# Interface changes in an antibody Fv against a Mycolicibacterium EVE domain-containing protein

Target, the EVE domain-containing protein: MRIDLDTLGAWVIKCNPAVTELAPMVATGRANSSWCVAENYRTRLMAPGQQVVFWVSAHRQQGIWGAGTVTAAPAPVDGALRVGVCLPLLSRPVTAAELKVVPGLAGIEPLRAPQQSNPSWLHAGEWDLVAPLLSAAR

Starting Fv, numbered sequentially along each chain: VH: QVQLQQPGADLVRPGVSVKLSCKASGYTFTGYAMNWVKQRPGQGLEWIGMIDPGEGGTRLSQKFKDKATLTVDKSSSTAYMQLSSPTSEDSAVYYCARFDHEDDIFDYWGQGTLVTVSA VL: DIVLTQSPASLTVSLGQRATISCRASKSLIMYGDNDLEWYQQKPGQPPKLLIYRASILQSGIPARFSGSGSRTDFTLTINPVEADDVATYYCQQSYSSSYTFGGGTKLEIK

Predicted structure:
């Protein structure tokens, strides 16, 4: 499925702990405010106010650790395209294991294509299933 | 059976870069991050850094950011650590260790390579 | 970096007795309810061997006479009863930060 503004539910910003430290983000209660993204048609759709979830990979509690919004559209910074976000962390993770057992969520892009460059995305139907789980974990 | 094979020793002249190897077998190499740990004789353990062999992403401790370079060769399931500009302070045993994210542990270790930087 | 302080630096016990080793972290190691602290045993000429993870979970193949306890910043490894094979240096290590750090070690000897 190709993303457009009618089908978009939320972006997914993924963090690999082998690349980016988690502990500073846990200490502040929010993910880093700036993330590298691939230069493609997806990143041209990213705009302030859109929903974003923060996904942690390669971790025992891998899954969604935070949720928030885009604060600045992707722009070049020191030779890389970076998006601005505000991503408060949840009180507990919504784990990949929890998501896999929900009908309609087992095939979400961060589970199906974990090597996809940032950003991944949830379509509107997937977001409708995920958002209540995030509210329960705030 | 998981094994991490390291050469037992390497004698190095000051200032001549050295590349240490860690050959993995018995598991899917790209599924686990590889880590490097330094231990000077009679001293404790220092984490140097890690590399994700699937994505190639690396992180180094602040102390080693200008000393060590981590790479992998997926086709031979081998991780490498290069020490730049070695001095006598780099004389140590260097271990590779596999990180298992299912429990967030270093579950398997190599036997270590003793690096001696001659005067 | 998170500093781990072990005490004592060395410990001598009799066979069959209890050995207790302490590790104190410079900050809380709780990440989403888990205490991310590991214990290792290292014998001379060998790599470290994992004993305990997440403060209290015994690694597969490790005898039940090893146990871990504690929370937040204060952690304990207990060996009870101590056997001759336990002569080694013991290290704590934190996995809370992926800039991993180790304690200074505690050398266990048997009199």
């Amino acid at each position: 499925m190709r993303i457009d503004l009618d089908t978009l539910g939320a972006w997914v910003i993924k963090c690999n702990p082998a690349v980016t430290e988690l502990a500073p983000m846990v200490a502040t209660g929010r993910a880093n405010s700036s993330w590298c993204v691939a230069e493609n048609y997806r990143t041209r759709l990213m705009a302030p106010g859109q929903q974003v979830v923060f996904w942690v990979s390669a971790h025992r509690q891998q899954g969604i650790w935070g949720a928030g919004t885009v604060t600045a559209a992707p722009a070049p910074v020191d030779g890389a395209l970076r998006v601005g976000v505000c991503l408060p962390l949840l009180s507990r993770p919504v784990t990949a294991a929890e998501l896999k057992v929900v009908p309609g969520l087992a095939g979400i892009e961060p589970l199906r294509a974990p090597q996809q460059s940032n950003p991944s995305w949830l379509h509107a139907g997937e977001w409708d299933l995920v958002a209540p789980l995030l509210s329960a974990a705030r | 059976q998981v094994q991490l094979q390291q050469p037992g020793a390497d004698l190095v002249r000051p200032g001549v870069s050295v590349k240490l190897s860690c050959k993995a077998s018995g598991y899917t190499f790209t599924g686990y991050a590889m880590n490097w740990v330094k231990q000077r004789p009679g001293q404790g353990l220092e984490w140097i850094g890690m590399i994700d062999p699937g994505e190639g992403g690396t992180r180094l401790s602040q102390k080693f950011k200008d000393k060590a370079t981590l790479t992998v060769d997926k086709s031979s399931s081998t991780a490498y650590m290069q020490l730049s500009s070695p001095t006598s302070e780099d004389s140590a045993v260097y271990y590779c260790a596999r990180f298992d994210h299912e429990d967030d542990i270093f579950d398997y270790w190599g036997q270590g390579t003793l690096v001696t930087v001659s005067a | 970096d998170i500093v781990l302080t072990q005490s004592p630096a060395s410990l001598t016990v009799s066979l069959g007795q209890r050995a207790t080793i302490s590790c104190r972290a410079s900050k809380s190691l709780i990440m989403y309810g888990d205490n991310d602290l590991e214990w290792y045993q290292q014998k001379p000429g060998q790599p470290p061997k994992l004993l305990i993870y997440r403060a209290s979970i015994l690694q597969s193949g490790i005898p039940a006479r090893f146990s871990g306890s504690g929370s937040r910043t204060d952690f304990t490894l207990t060996i009870n009863p101590v056997e001759a094979d336990d002569v080694a240096t013991y290290y704590c290590q934190q996995s809370y930060s992926s800039s991993y750090t180790f304690g200074g070690g505690t050398k266990l000897e048997i009199k």

The structures and binding effects described here, however plausible, were computed rather than measured.

## The CDR-L3 and CDR-H2 contacts

The first trial combined heavy-chain Asp103→Val + light-chain Ser98→Thr. Asp103 only grazed target Arg60, while Ser98 hydrogen-bonded to the backbone of target Pro17. The predicted outcome was no real change in binding, and the starting design was kept. Thr98 retained the bond, rested against Pro17 and added hydrogen bonding to target Glu21, while Val103 stayed at the fringe of Arg60. The extra contacts brought the pair no net benefit.

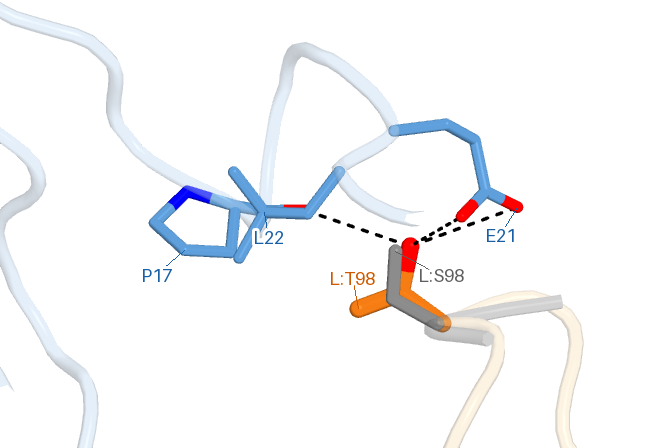
Light-chain Ser98→Thr is shown with the old side chain in gray, the new one in orange, and target Pro17, Glu21 and Leu22 in blue. Only one of the repeated predictions is pictured each time, with dashes for its possible hydrogen bonds; the discussion ignores those that don't recur across predictions.

The next trial made heavy-chain Glu55→Lys + Glu102→Ser. Glu55 hydrogen-bonded to target Asn16 and lay against target Gln115, while Glu102 scarcely reached target Arg60. Owing to these changes, the modelled complex strengthened, and this became the best design so far. Lys55 stayed against Gln115 and bonded to its backbone in place of Asn16, while Ser102 remained peripheral. Lysine's long, amine-tipped side chain suits a backbone carbonyl, which may explain the gain, although neither change was tested alone.

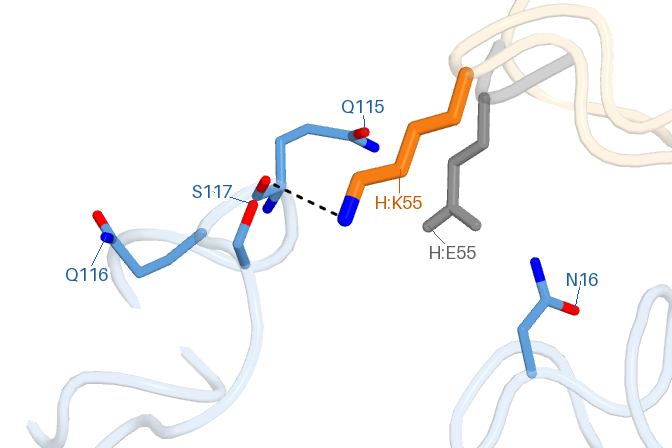
Heavy-chain Glu55→Lys is shown with target Asn16, Gln115, Gln116 and Ser117.

## CDR-H3 and target Arg60

Heavy-chain Gly54→Ala + Asp104→Asn followed. Gly54 had no lasting target contact, whereas Asp104 lay against target Arg60, bonded to its backbone and formed a salt bridge with its side chain. Predicted binding was level with the best design so far, which was retained. Asn104 lost the salt bridge, kept the other contacts and added a hydrogen bond to target His59, possibly an even exchange. Ala54 just brushed target Gln115.

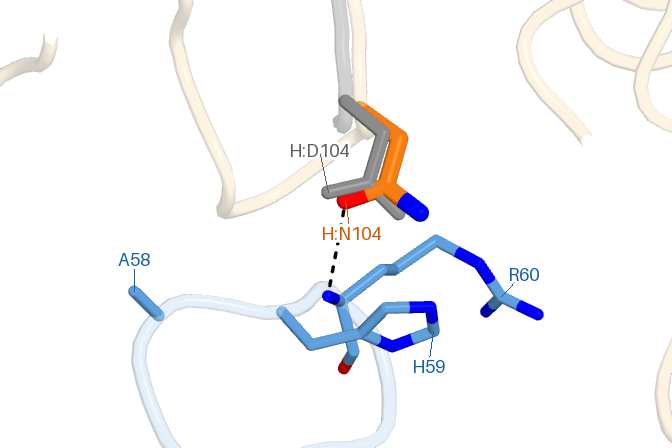
Heavy-chain Asp104→Asn is shown with target Ala58, His59 and Arg60.

Heavy-chain Pro53→Thr + Asp104→Asn altered the same partner of target Arg60, along with a proline that made no consistent target contact. The computed outcome was essentially unchanged binding, and neither change was kept. Thr53 also failed to engage the target, and Asn104 again traded the salt bridge for a bond to target His59.

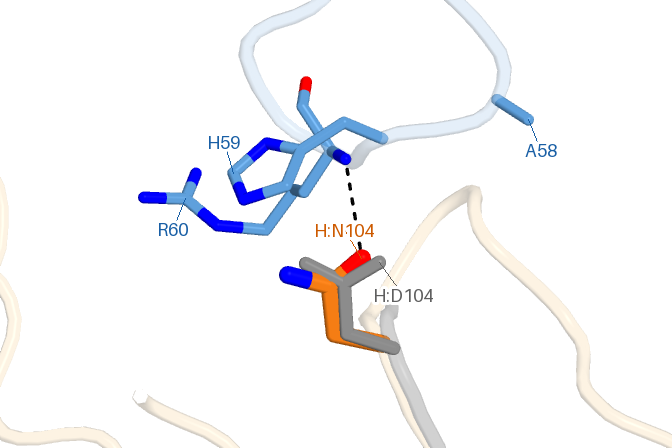
Target Ala58, His59 and Arg60 are drawn around heavy-chain Asp104→Asn.

Heavy-chain Asp104→Arg reversed the charge of the residue paired with target Arg60. As a result, the predicted complex weakened greatly, and the change was discarded. The variant could not be placed reliably on the target, so its contacts were unknown. A long, positive side chain would probably both crowd and repel Arg60.

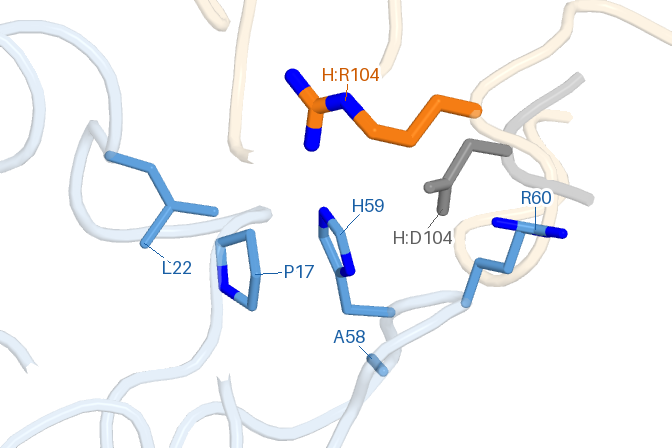
Heavy-chain Asp104→Arg is shown with target Pro17, Leu22, Ala58, His59 and Arg60.

Heavy-chain Gly54→Ala + Asp103→Thr changed a glycine with no stable target contact and an aspartate at the edge of target Arg60. Predicted binding fell relative to the best design so far, and the pair was dropped. Ala54 made no regular contact, Thr103 still only skimmed Arg60, and light-chain Ser98 lost its bond to the backbone of target Pro17. Contacts at the changed positions did not explain the decline.

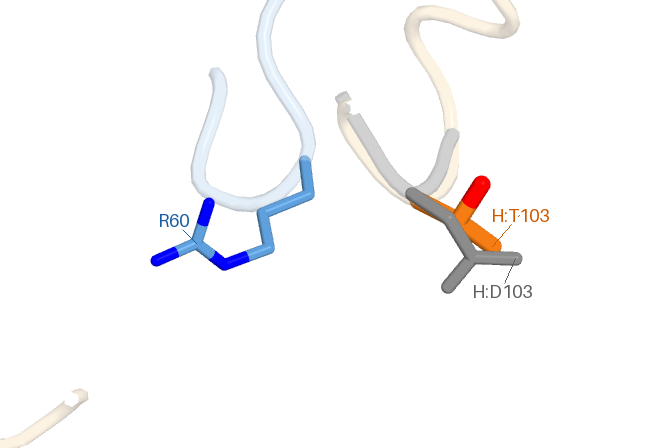
Heavy-chain Asp103→Thr is shown beside target Arg60.

Heavy-chain Asp103→Thr + Asp104→Asn neutralized neighboring aspartates, the first grazing target Arg60 and the second salt-bridged to it. The outcome was a predicted loss of binding, so the design stayed as it was. Thr103 remained marginal, while Asn104 bonded to target His59 and the Arg60 backbone but lost both the salt bridge and the close packing. Because Asn104 had been tolerated earlier, Thr103 was the likelier cause.

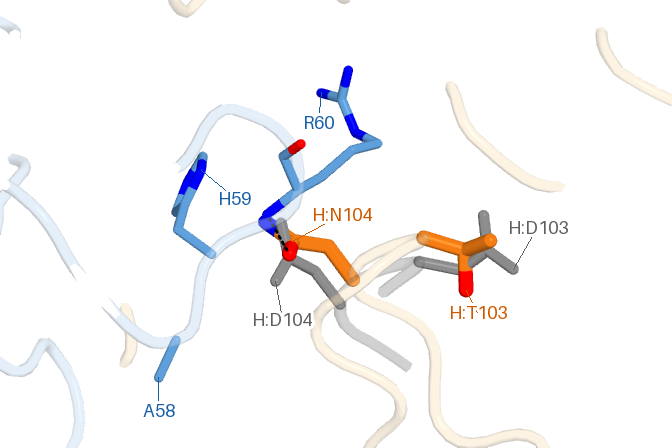
Heavy-chain Asp103→Thr + Asp104→Asn is shown with target Ala58, His59 and Arg60.

Heavy-chain Asp104→Trp + light-chain Asp36→Gln replaced residues that each formed a salt bridge with target Arg60. With these changes, the modelled complex became far weaker, and both were rejected. No dependable binding arrangement emerged. The bulk of tryptophan, the loss of negative charge around Arg60, or both may have been responsible.

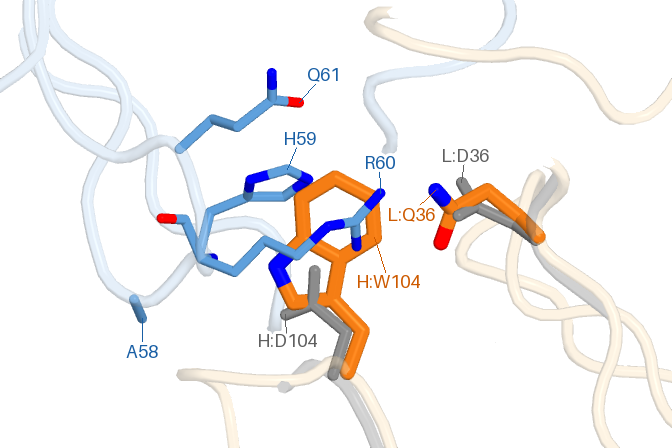
Heavy-chain Asp104→Trp + light-chain Asp36→Gln is laid onto the earlier design's pose, with target Ala58, His59, Arg60 and Gln61.

## CDR-L1 and the heavy-chain loops

The next trial made heavy-chain Arg59→Thr + light-chain Tyr32→Phe. Arg59 lay against target Val19 and Glu21, forming a salt bridge with the latter. Tyr32 sat against target Trp65, Ser91, Arg92 and Pro93 and hydrogen-bonded to the backbone of target Leu90. Predicted binding dropped far below that of the best design so far, which was retained. The variant's position on the target was uncertain. Threonine probably could not match arginine's reach, and phenylalanine lacks tyrosine's hydroxyl, but this trial could not separate the effects.

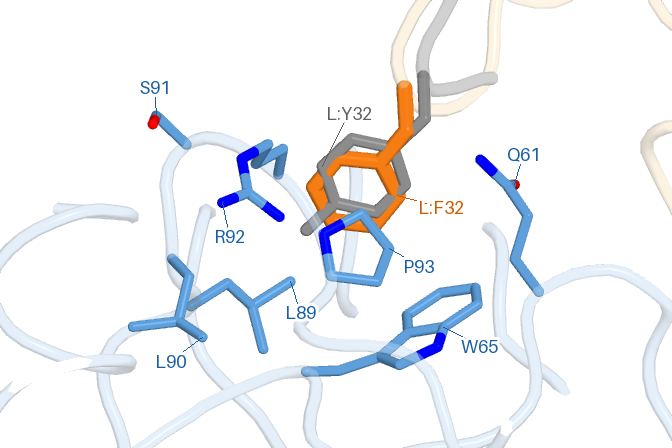
Light-chain Tyr32→Phe is shown with target Gln61, Trp65 and Leu89 through Pro93.

Heavy-chain Asp104→Asn was then tried alone, removing the charge that paired this residue with target Arg60. The predicted outcome was no appreciable change in binding, and Asp104 stayed. Asn104 kept the packing and backbone bond at Arg60 and added the bond to target His59. Elsewhere, heavy-chain Arg59 gained contact with target Ala18, and light-chain Asp34 no longer packed against Arg60. Size and hydrogen bonding thus appeared to matter more at position 104 than a negative charge.

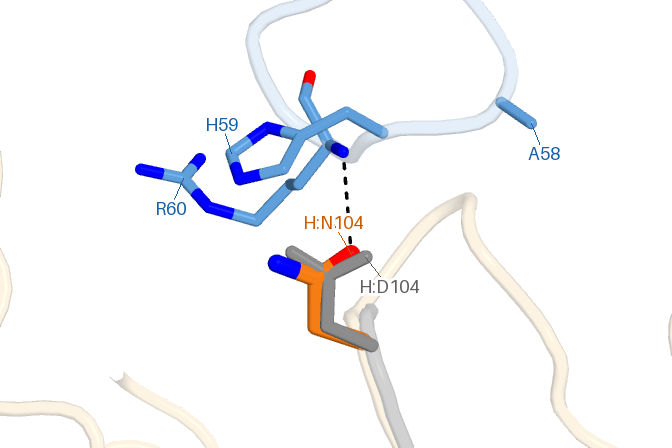
The single change heavy-chain Asp104→Asn is shown with target Ala58, His59 and Arg60.

Heavy-chain Thr58→Asn + light-chain Tyr32→Phe changed a threonine that hardly met target Ala18 and the tyrosine lying against target Trp65 and Ser91 through Pro93. Owing to this pair, the predicted complex strengthened, and the variant became the best design so far. Phe32 lost the bond to target Leu90 but kept the ring's packing and extended it to target Gln61, while Asn58 stayed peripheral. Heavy-chain Arg59 bonded to the backbone of target Pro17, giving up its contact with target Val19 and its salt bridge to target Glu21.

Neither change could be credited alone. The tyrosine hydroxyl was evidently dispensable here, however, which pointed to heavy-chain Arg59→Thr as the likelier source of the earlier drop.

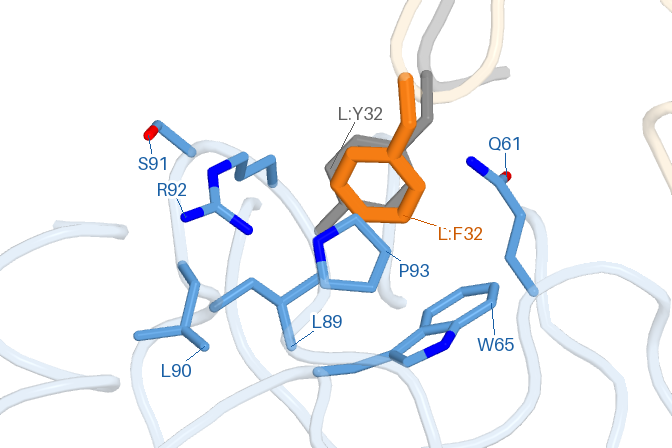
Target Gln61, Trp65 and Leu89 through Pro93 are drawn around light-chain Tyr32→Phe.

Heavy-chain Gly54→Ala was next made alone, at a position still without lasting target contact. Predicted binding rose above that of the best design so far, and the change was carried forward. Ala54 only brushed target Gln115, but heavy-chain Arg59 now rested against target Val19 and Thr20. Alanine restricts the backbone more than glycine and may have steadied CDR-H2. Earlier pairs containing it had shown no gain, so its benefit may have depended on the surrounding sequence.

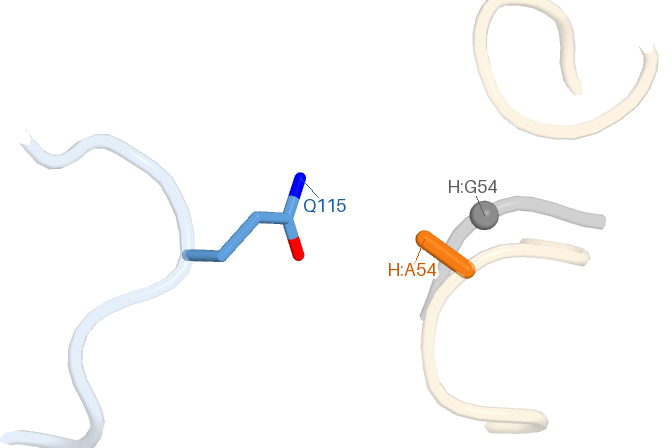
Heavy-chain Gly54→Ala is shown beside target Gln115.

Heavy-chain Asp103→Thr, also made alone, replaced the aspartate at the margin of target Arg60. The computed outcome was a loss of binding, and Asp103 was retained. Thr103 touched Arg60 just as lightly. Light-chain Ser99 lost its bond to target Glu21, while light-chain Ser97 gained contacts with target Leu22 and Ala23. These shifts gave no clear explanation. Lost charge alone seemed insufficient too, since valine had been tolerated here alongside light-chain Ser98→Thr.

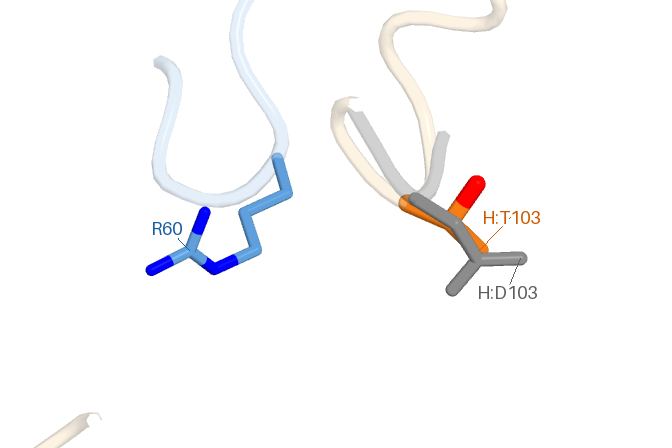
Target Arg60 is drawn next to heavy-chain Asp103→Thr.

Heavy-chain Asp103→Thr + Phe106→Leu joined the same change near target Arg60 to one at a phenylalanine without regular target contact. The modelled complex weakened in consequence, and neither was kept. The new residues engaged the target no more than the old ones, but light-chain Asp34 lost its packing against Arg60 and light-chain Asp36 its salt bridge. The site around Arg60 may have been disturbed indirectly, although the share due to Leu106 was unclear.

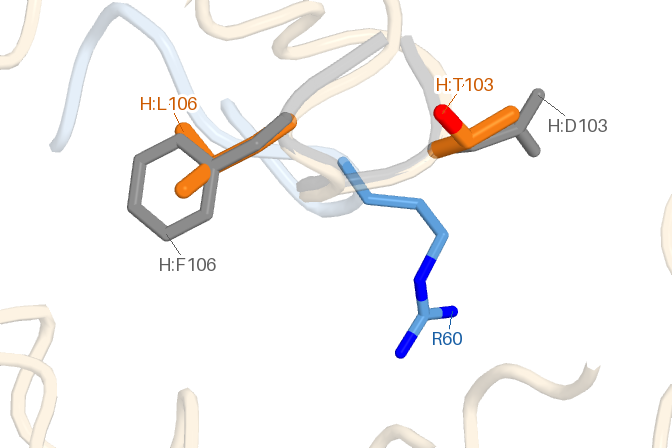
Heavy-chain Asp103→Thr + Phe106→Leu is shown with target Arg60.

Heavy-chain Gly57→Ser + light-chain Phe32→Leu changed a glycine that skimmed target Ala18 and Val19, and the ring seated against target Gln61, Trp65, Ser91, Arg92 and Pro93. Predicted binding was sharply down from the best design so far, and the pair was discarded. Leu32 reached only Trp65 and Pro93, and Ser57 grazed Val19. Heavy-chain Lys55 lost its bond to target Gln115, and the bonds from heavy-chain Arg59 to the target backbone were rearranged. Leucine probably covered the patch less well than a flat ring, though serine may also have unsettled CDR-H2.

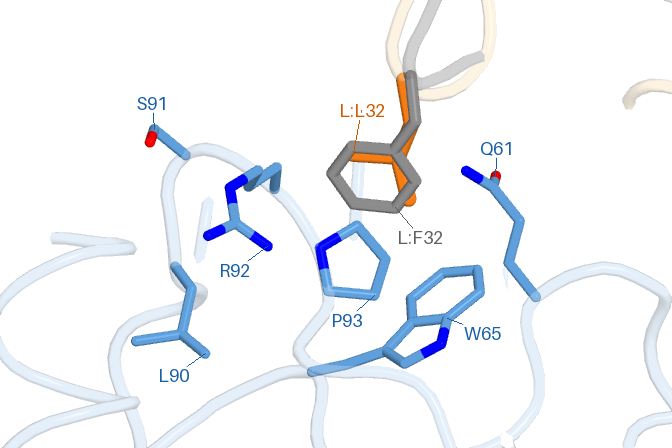
Light-chain Phe32→Leu is shown with target Gln61, Trp65 and Leu90 through Pro93.

## The whole interface

The best design overall carried heavy-chain Gly54→Ala + Glu55→Lys + Thr58→Asn + Glu102→Ser and light-chain Tyr32→Phe. It was predicted to bind far better than the starting Fv, with a confidently modelled interface.

Final sequence: VH: QVQLQQPGADLVRPGVSVKLSCKASGYTFTGYAMNWVKQRPGQGLEWIGMIDPAKGGNRLSQKFKDKATLTVDKSSSTAYMQLSSPTSEDSAVYYCARFDHSDDIFDYWGQGTLVTVSA VL: DIVLTQSPASLTVSLGQRATISCRASKSLIMFGDNDLEWYQQKPGQPPKLLIYRASILQSGIPARFSGSGSRTDFTLTINPVEADDVATYYCQQSYSSSYTFGGGTKLEIK

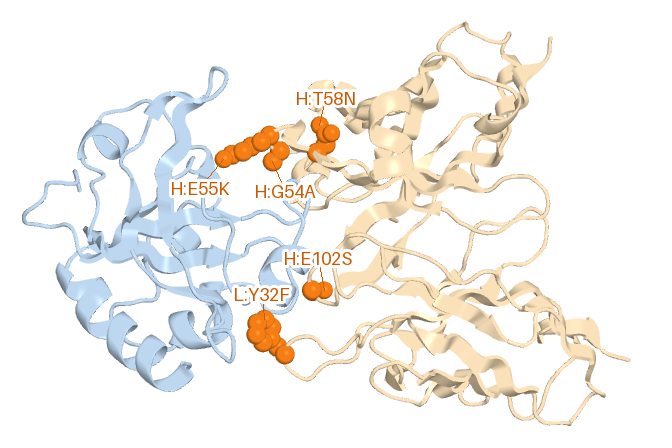
The final complex is shown with the target in pale blue, the binder in pale orange, and side chains that differ from the start as orange spheres.

The predictions favored an acidic, hydrogen-bonding site around target Arg60. Light-chain Asp34 and Asp36 supplied salt bridges, and heavy-chain His101 bonded to the Arg60 backbone while lying against target Ala58 and His59. Heavy-chain position 104 suited a compact polar residue, either aspartate or asparagine. The patch around target Trp65 and Pro93 favored an aromatic ring at light-chain position 32, beside Met31, with no need for a hydroxyl.

In heavy-chain CDR-H2, the favored combination was Ala54, Lys55 reaching the backbone of target Gln115, and the long Arg59 lying along target Pro17 through Glu21. Heavy-chain Met50 and Asp52 and light-chain Tyr96 and Ser99 also held the target's Asn16 to Ala23 stretch, but were never varied.

The predictions disfavored arginine at heavy-chain position 104 and threonine at heavy-chain position 103. On the less certain evidence of paired changes, they also argued against heavy-chain Arg59→Thr, heavy-chain Asp104→Trp + light-chain Asp36→Gln, and heavy-chain Gly57→Ser + light-chain Phe32→Leu.